The target is a SnoaL-like domain-containing protein from Agaricales.

Target sequence: MSTFTLTEAHVRSLLEPGVEKPGEVCYKTFLPDAPLMQAIDPKLRWVITDAEGECIPGVKAEGVFTLEEWETKVRNPLGACLVAGSLGLRTDKVYISGNVAIVETAGSATQKNGKPYNNKYAWFLTFSPEGKIVEIHEYLNTALLERVYAENRS

Starting nanobody sequence: EVQLVESGGGLVQPGGSLRLSCAASGRTFSIAAMGWFRQAPGQEREFVALINLRDGELDYSDSAKGRFTISRDNAKNTVYLQMNSLKPEDTGVYFCAAIVIRRKTTVYWGQGTQVTVSS

Structure prediction before any mutation:
Amino acid sequence: MSTFTLTEAHVRSLLEPGVEKPGEVCYKTFLPDAPLMQAIDPKLRWVITDAEGECIPGVKAEGVFTLEEWETKVRNPLGACLVAGSLGLRTDKVYISGNVAIVETAGSATQKNGKPYNNKYAWFLTFSPEGKIVEIHEYLNTALLERVYAENRS
Amino acid sequence: EVQLVESGGGLVQPGGSLRLSCAASGRTFSIAAMGWFRQAPGQEREFVALINLRDGELDYSDSAKGRFTISRDNAKNTVYLQMNSLKPEDTGVYFCAAIVIRRKTTVYWGQGTQVTVSS
Repeated sequence: MSTFTLTEAHVRSLLEPGVEKPGEVCYKTFLPDAPLMQAIDPKLRWVITDAEGECIPGVKAEGVFTLEEWETKVRNPLGACLVAGSLGLRTDKVYISGNVAIVETAGSATQKNGKPYNNKYAWFLTFSPEGKIVEIHEYLNTALLERVYAENRS
Repeated sequence: EVQLVESGGGLVQPGGSLRLSCAASGRTFSIAAMGWFRQAPGQEREFVALINLRDGELDYSDSAKGRFTISRDNAKNTVYLQMNSLKPEDTGVYFCAAIVIRRKTTVYWGQGTQVTVSS
């Protein structure tokens, strides 16, 4: 029998390193050495919205990514539009269904054009029996994200 | 809820220096970061520099790095932008910004101070 049991406490430990109370904004979630990044299986599938292979032409943050592709095609381009140091993640709700955690989060930052960036996310985190994240399926306000890309081209 | 007052703008020749100041008042406890953005006529406002008031981390735009320095008065809600080696492309209105993060990010702005770099 696997010794790993998926719990809300475990999920919050990955998403909220260093916060004093659950649901507080965390600025460390996506740091390279953060618990979340350490928990990702190297063969991760990162799905944004549609896994079926038909994407809206011109939309950058849609499809199926490896971790490296997600970093290059989604995270890093978004980061280039945002003032560093202002990105925070608030974890609002966590639901557990077997080996899947369903998480409602909110991201907040300042765009380089000075406008706020406030987005909401639903994440489906699929865990292996060993407790590694093997799939992330992410839904977000894609219209907001694509507008951020368009308004902050370098 | 947060009010910002800038000062220090003016006319300077290329290669010159200016020091901008921004004093925050009101609900200053809630400010997570302060910094500077600038806007040339007909252009979008653009990021220049930011200081995180919680951990002291600094961030600069590519055009500012190496020439501009953001700093904070340790005892006050005041930030400064030291601008050295000024170029004509630095010309614009410089706005102080205060970033408040509660459940969402809100940005408060000052009225702006004009910086003109011309020969």

All structures and outcomes here were computed rather than measured, so real binding may differ.

## Trial 1: D59E and V107P

The D59E/V107P variant should, by prediction, bind far less tightly than the running best, here the starting design. In the binder's CDR2, D59 had rested against target A84 and hydrogen-bonded to its backbone, while V107 in CDR3 had only grazed target T110, G114 and P116. The variant could not be placed reliably on the target. Glutamate reaches farther than aspartate, and proline restricts the backbone, so either replacement could have disturbed the fit. Both were dropped.

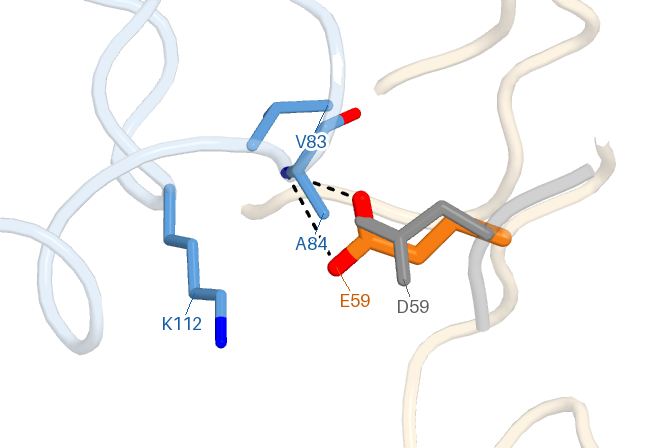
Binder D59E with target V83, A84 and K112, showing the old side chain in gray, the new one in orange and target residues in blue. Only one of the repeated predictions is pictured each time, with dashes for its possible hydrogen bonds; the description keeps to bonds found in a majority of the models.

## Trial 2: L50Q and D59L

With L50Q and D59L, predicted affinity sank far below the running best. Binder L50 had made a hydrophobic contact with target V83, next to where D59 met A84. These CDR2 replacements put a polar amide at the greasy spot and removed the side chain's hydrogen bonding at the polar one. That mismatch was a plausible cause, but no trustworthy complex emerged to confirm it, and neither was kept.

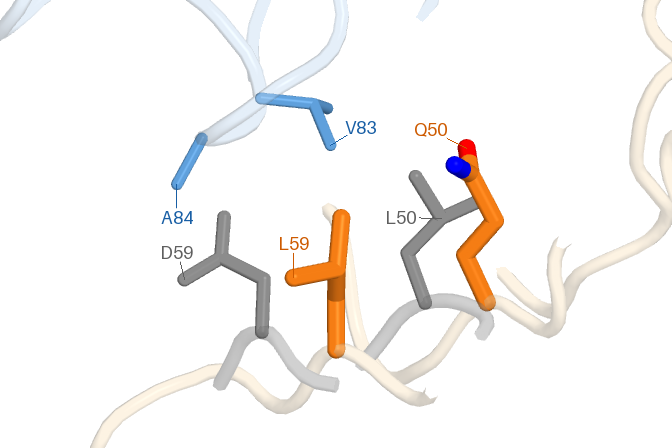
Binder L50Q and D59L with target V83 and A84.

## Trial 3: I99F and K104R

After I99F and K104R, the binder showed a large loss in computed affinity relative to the running best. In CDR3, I99 had leaned on target T110 and K104 on target N118. The variant's position on the target was uncertain. Since arginine preserved the charge, the rigid phenyl ring was perhaps the harder change to accommodate, though the pair could not be separated. The starting design stayed.

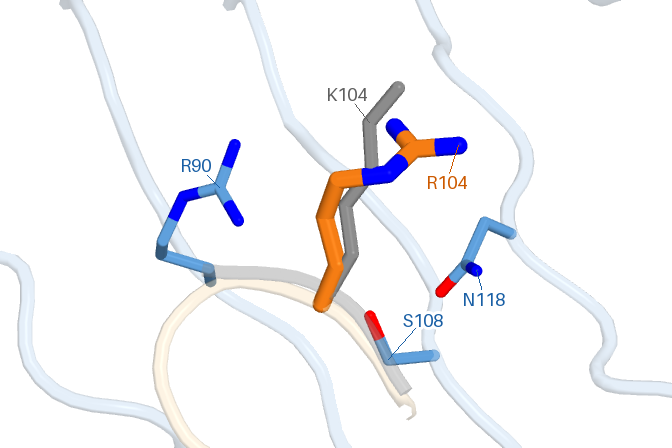
Binder K104R with target R90, S108 and N118.

## Trial 4: K104H and T105W

The verdict on the K104H/T105W variant was a severely impaired binder in the prediction. Besides K104's contact with target N118, binder T105 had sat against target A109 and P116, hydrogen-bonding to the A109 backbone and, through its own backbone, to N118. Tryptophan probably could not stand in for a small hydroxyl-bearing residue there, although the histidine may also have hurt. No dependable binding mode was found, and both were discarded.

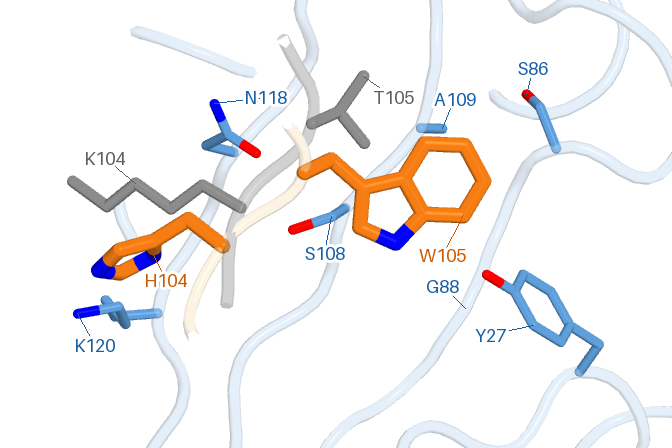
Binder K104H and T105W with target Y27, S86, S108, A109 and N118 among the surrounding residues.

## Trial 5: I101R and V107T

For I101R and V107T, the predicted binding verdict was an improvement, and this variant became the running best. Binder R101 lay against target Y27, as isoleucine had. Binder T107 formed a hydrogen bond to target T110, which valine had only brushed. Threonine adds a hydroxyl to much the same shape, and arginine can interact favorably with an aromatic ring, so either could have helped.

The interface also shifted elsewhere. Framework E44 gained a salt bridge to target K115, binder T105 gained a hydrogen bond to target Y27, and framework F37 traded target N113 for K112. Framework F47 lost its contact with target V83, and binder D59 lost its hydrogen bond to target A84.

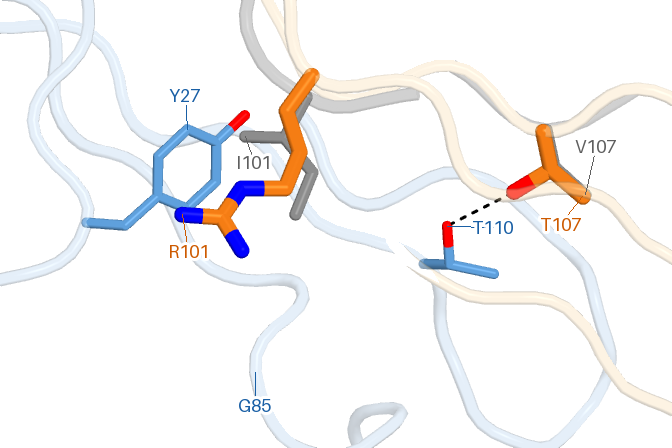
Binder I101R and V107T with target Y27, G85 and T110, the old binder overlaid on the new pose.

## Trial 6: D59L and T105N

The D59L/T105N variant was expected to bind much less tightly than the running best. By now binder D59 only skimmed target A84. Binder T105, in contrast, nestled against target S86, S108 and A109, with hydrogen bonds to Y27 and the backbones of S86 and S108. That made T105N the likelier culprit, since asparagine is polar but holds its bonding groups in different places. The variant had no reliable placement and was set aside.

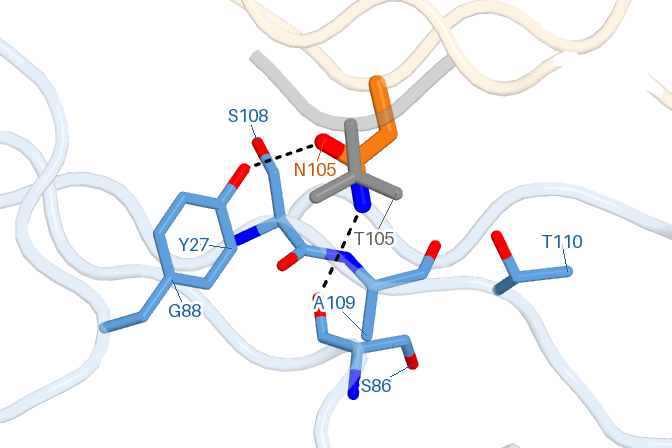
Binder T105N with target Y27, S86, G88, S108, A109 and T110.

## Trial 7: R103W and T105Y

Modelled affinity for R103W with T105Y fell far below the running best. Binder R103 had made only glancing contact with target V25 and R90, whereas T105 was closely surrounded. Tyrosine retains a hydroxyl but carries it beyond a large ring, probably too far out to reproduce threonine's hydrogen bonds. The complex was too uncertain to show new contacts, and neither replacement went forward.

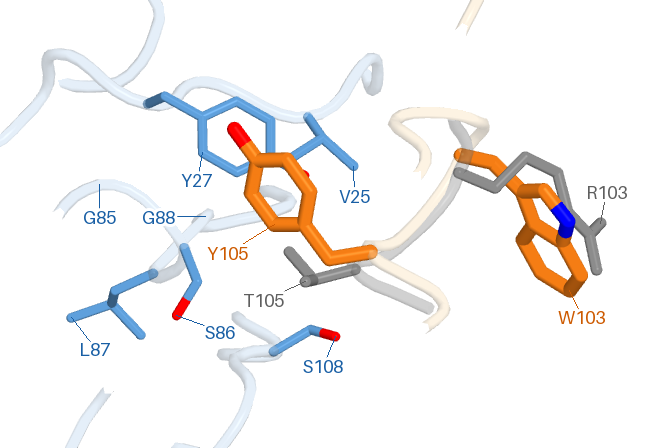
Binder R103W and T105Y, overlaid on the earlier design's pose, with target residues including V25, Y27, S86 and S108.

## Trial 8: L50F and R103N

After L50F and R103N, the binder showed a loss in predicted affinity relative to the running best. Binder F50 still met target V83, and N103 stayed at the fringe of target V25 and R90. Framework F37 and F47 even regained their respective contacts with target N113 and V83. The contacts therefore did not explain the loss, and the pair was dropped.

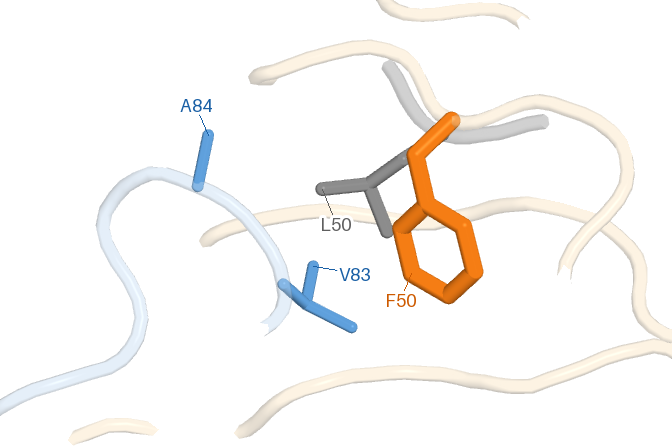
Binder L50F with target V83 and A84.

## Trial 9: A33S and R103E

The A33S/R103E variant came out as an improved binder in the prediction and became the running best. Binder position 33, in CDR1, had no consistent target contact before or after. Binder E103 only grazed target V25 and R90, as arginine had. Swapping a positive charge for a negative one near R90 may have turned repulsion into attraction, which needs no close packing. A33S could also have helped indirectly, so both were carried forward without either earning sole credit.

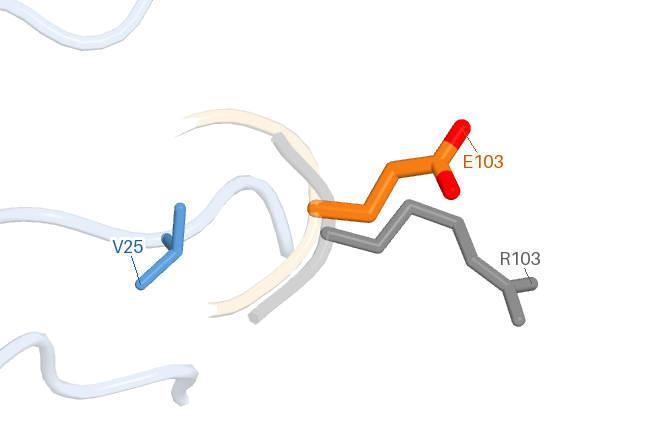
Binder R103E with target V25.

## Trial 10: R101Y and T107S

With R101Y and T107S, computed binding worsened sharply against the running best. Binder R101 had rested on target Y27, and T107 had hydrogen-bonded to target T110. Tyrosine can stack on a ring and serine keeps the hydroxyl, yet no convincing complex resulted. Arginine's charge and flexibility, or the methyl group that helps orient threonine, may have mattered. Both replacements were rejected.

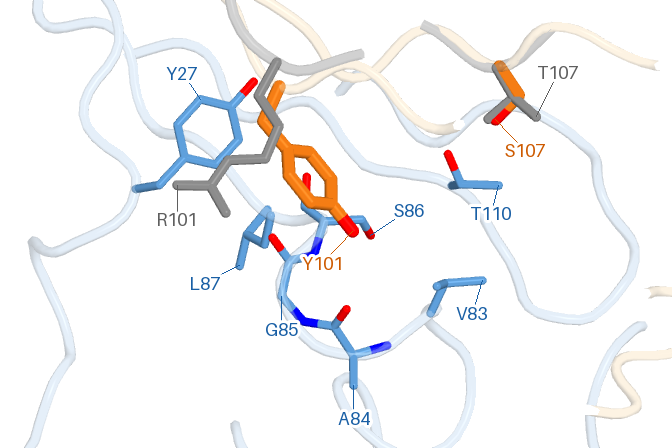
Binder R101Y and T107S, overlaid on the earlier design's pose, with target Y27, V83 through L87, and T110.

## Trial 11: R102S and K104R

The R102S/K104R variant was predicted to bind about as well as the running best. Binder position 102 brushed target V25 and Y27 with either side chain. Binder R104 kept lysine's faint contacts with target V25, Y27 and S108 and added an equally faint one with N118. These peripheral CDR3 positions seemed to tolerate this pair, but with no clear gain the running best stayed.

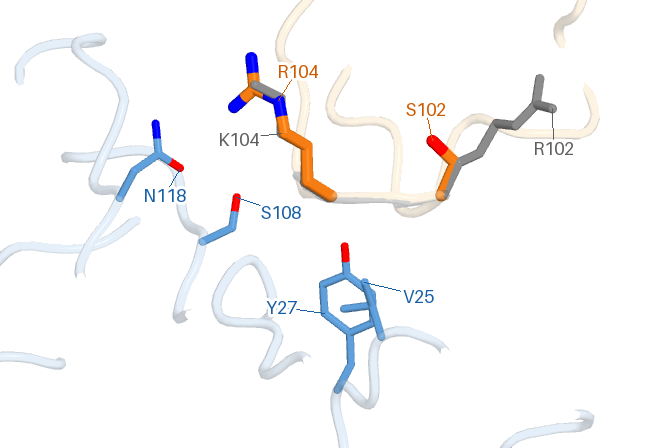
Binder R102S and K104R with target V25, Y27, S108 and N118.

## Trial 12: D59I and I99Y

The D59I/I99Y variant's predicted affinity dropped far below the running best. Binder D59 had been marginal at target A84, while I99 now lay against target V83. The variant could not be positioned with confidence and was discarded. Together with I99F, this suggested that an aromatic ring fitted poorly at 99, although every variant that replaced D59 had also fared badly.

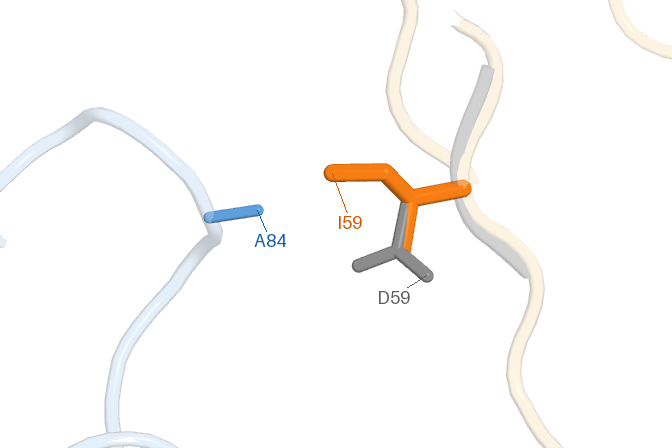
Binder D59I, overlaid on the earlier design's pose, with target A84.

## Trial 13: E103D and T105I

After E103D and T105I, the binder showed a steep loss in expected affinity relative to the running best. Aspartate preserved the negative charge that had been near target R90. Isoleucine preserved threonine's branching but lacked the hydroxyl that had bonded to target Y27 and the S86 and S108 backbones. Losing that hydroxyl was the more plausible cause, though there was no reliable structure to check. Neither replacement was kept.

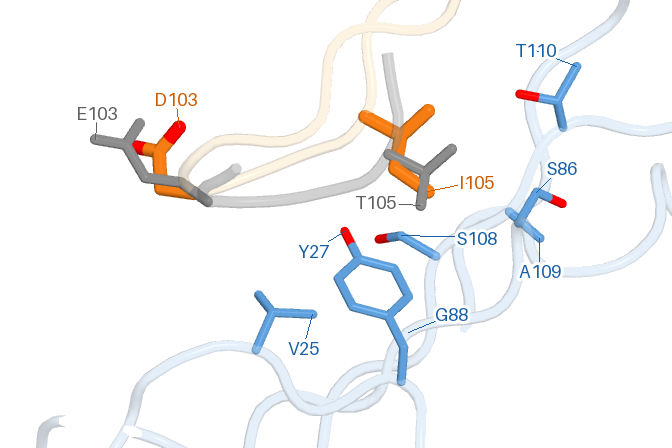
Binder E103D and T105I with target residues including V25, Y27, S86, S108 and A109.

## Trial 14: R101I and K104T

The verdict on R101I with K104T was a greatly impaired binder, as modelled. Restored to isoleucine, binder position 101 still contacted target Y27. Binder T104 lightly touched target R90 and S108, where lysine had skimmed V25, Y27 and S108. Such small contact changes did not account for the drop. Both replacements exchanged a long, positive side chain for a branched, neutral one, which may have altered the loop's shape or electrostatics. The running best was unchanged.

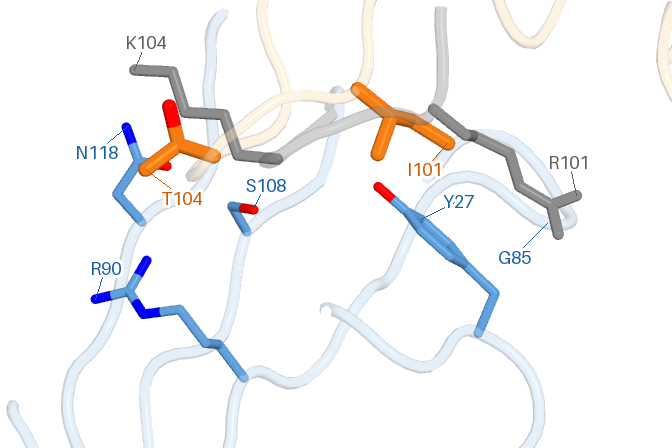
Binder R101I and K104T with target Y27, G85, R90, S108 and N118.

## Trial 15: K104S and T107V

For K104S and T107V, predicted binding was far worse than the running best. Returning binder position 107 to valine removed the hydroxyl that had bonded to target T110, while serine removed K104's charge and reach near target V25, Y27 and S108. No credible binding mode remained, and both were dropped. As in trial 14, a reversion came with a loss of charge at 104, so either could have been responsible.

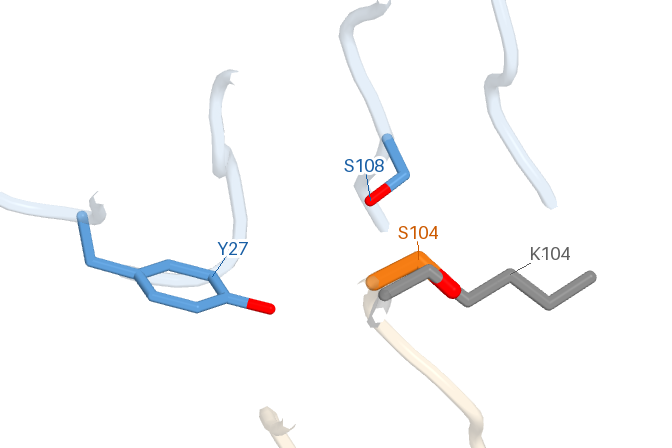
Binder K104S, overlaid on the earlier design's pose, with target Y27 and S108.

## The overall best and what the target wants

The best design came from trial 9. It carried A33S, I101R, R103E and V107T, had a confidently modelled interface, and was predicted to bind far better than the start.

Final sequence: EVQLVESGGGLVQPGGSLRLSCAASGRTFSIASMGWFRQAPGQEREFVALINLRDGELDYSDSAKGRFTISRDNAKNTVYLQMNSLKPEDTGVYFCAAIVRREKTTTYWGQGTQVTVSS

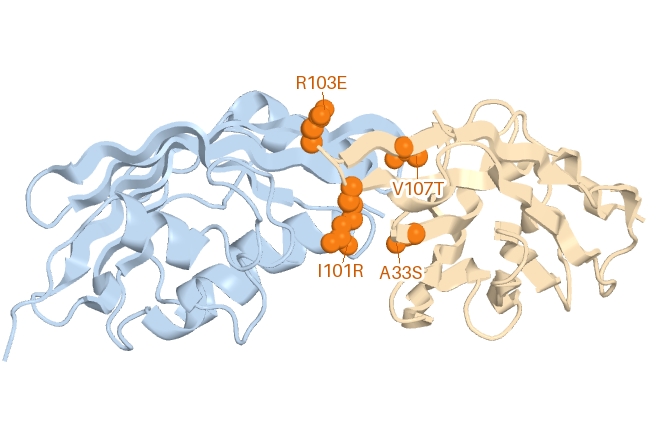
The whole final complex, with the target in pale blue, the binder in pale orange and the side chains that differ from the start as orange spheres.

The predictions favor threonine at binder positions 105 and 107, the first bonding to target Y27 and the S86 and S108 backbones, the second to target T110. They also favor arginine at binder 101 against target Y27, and aliphatic L50 and I99 against target V83. The framework carries part of the interface too: F37, F47 and W109 cover target K112 and G114, F47 forms a backbone hydrogen bond with K112, and E44 pairs with target K115, despite lying near the like-charged target E151. At the edge, the favored designs have glutamate at binder 103 near target R90 and keep lysine or arginine at 104.

The predictions argue against replacing binder T105, whether with an aromatic, aliphatic or amide side chain, and against rings at 99, neutral residues at 104, or the replacements tried for L50, D59, R101 and T107. Every trial changed two positions at once, so each of these single-position preferences remains an inference.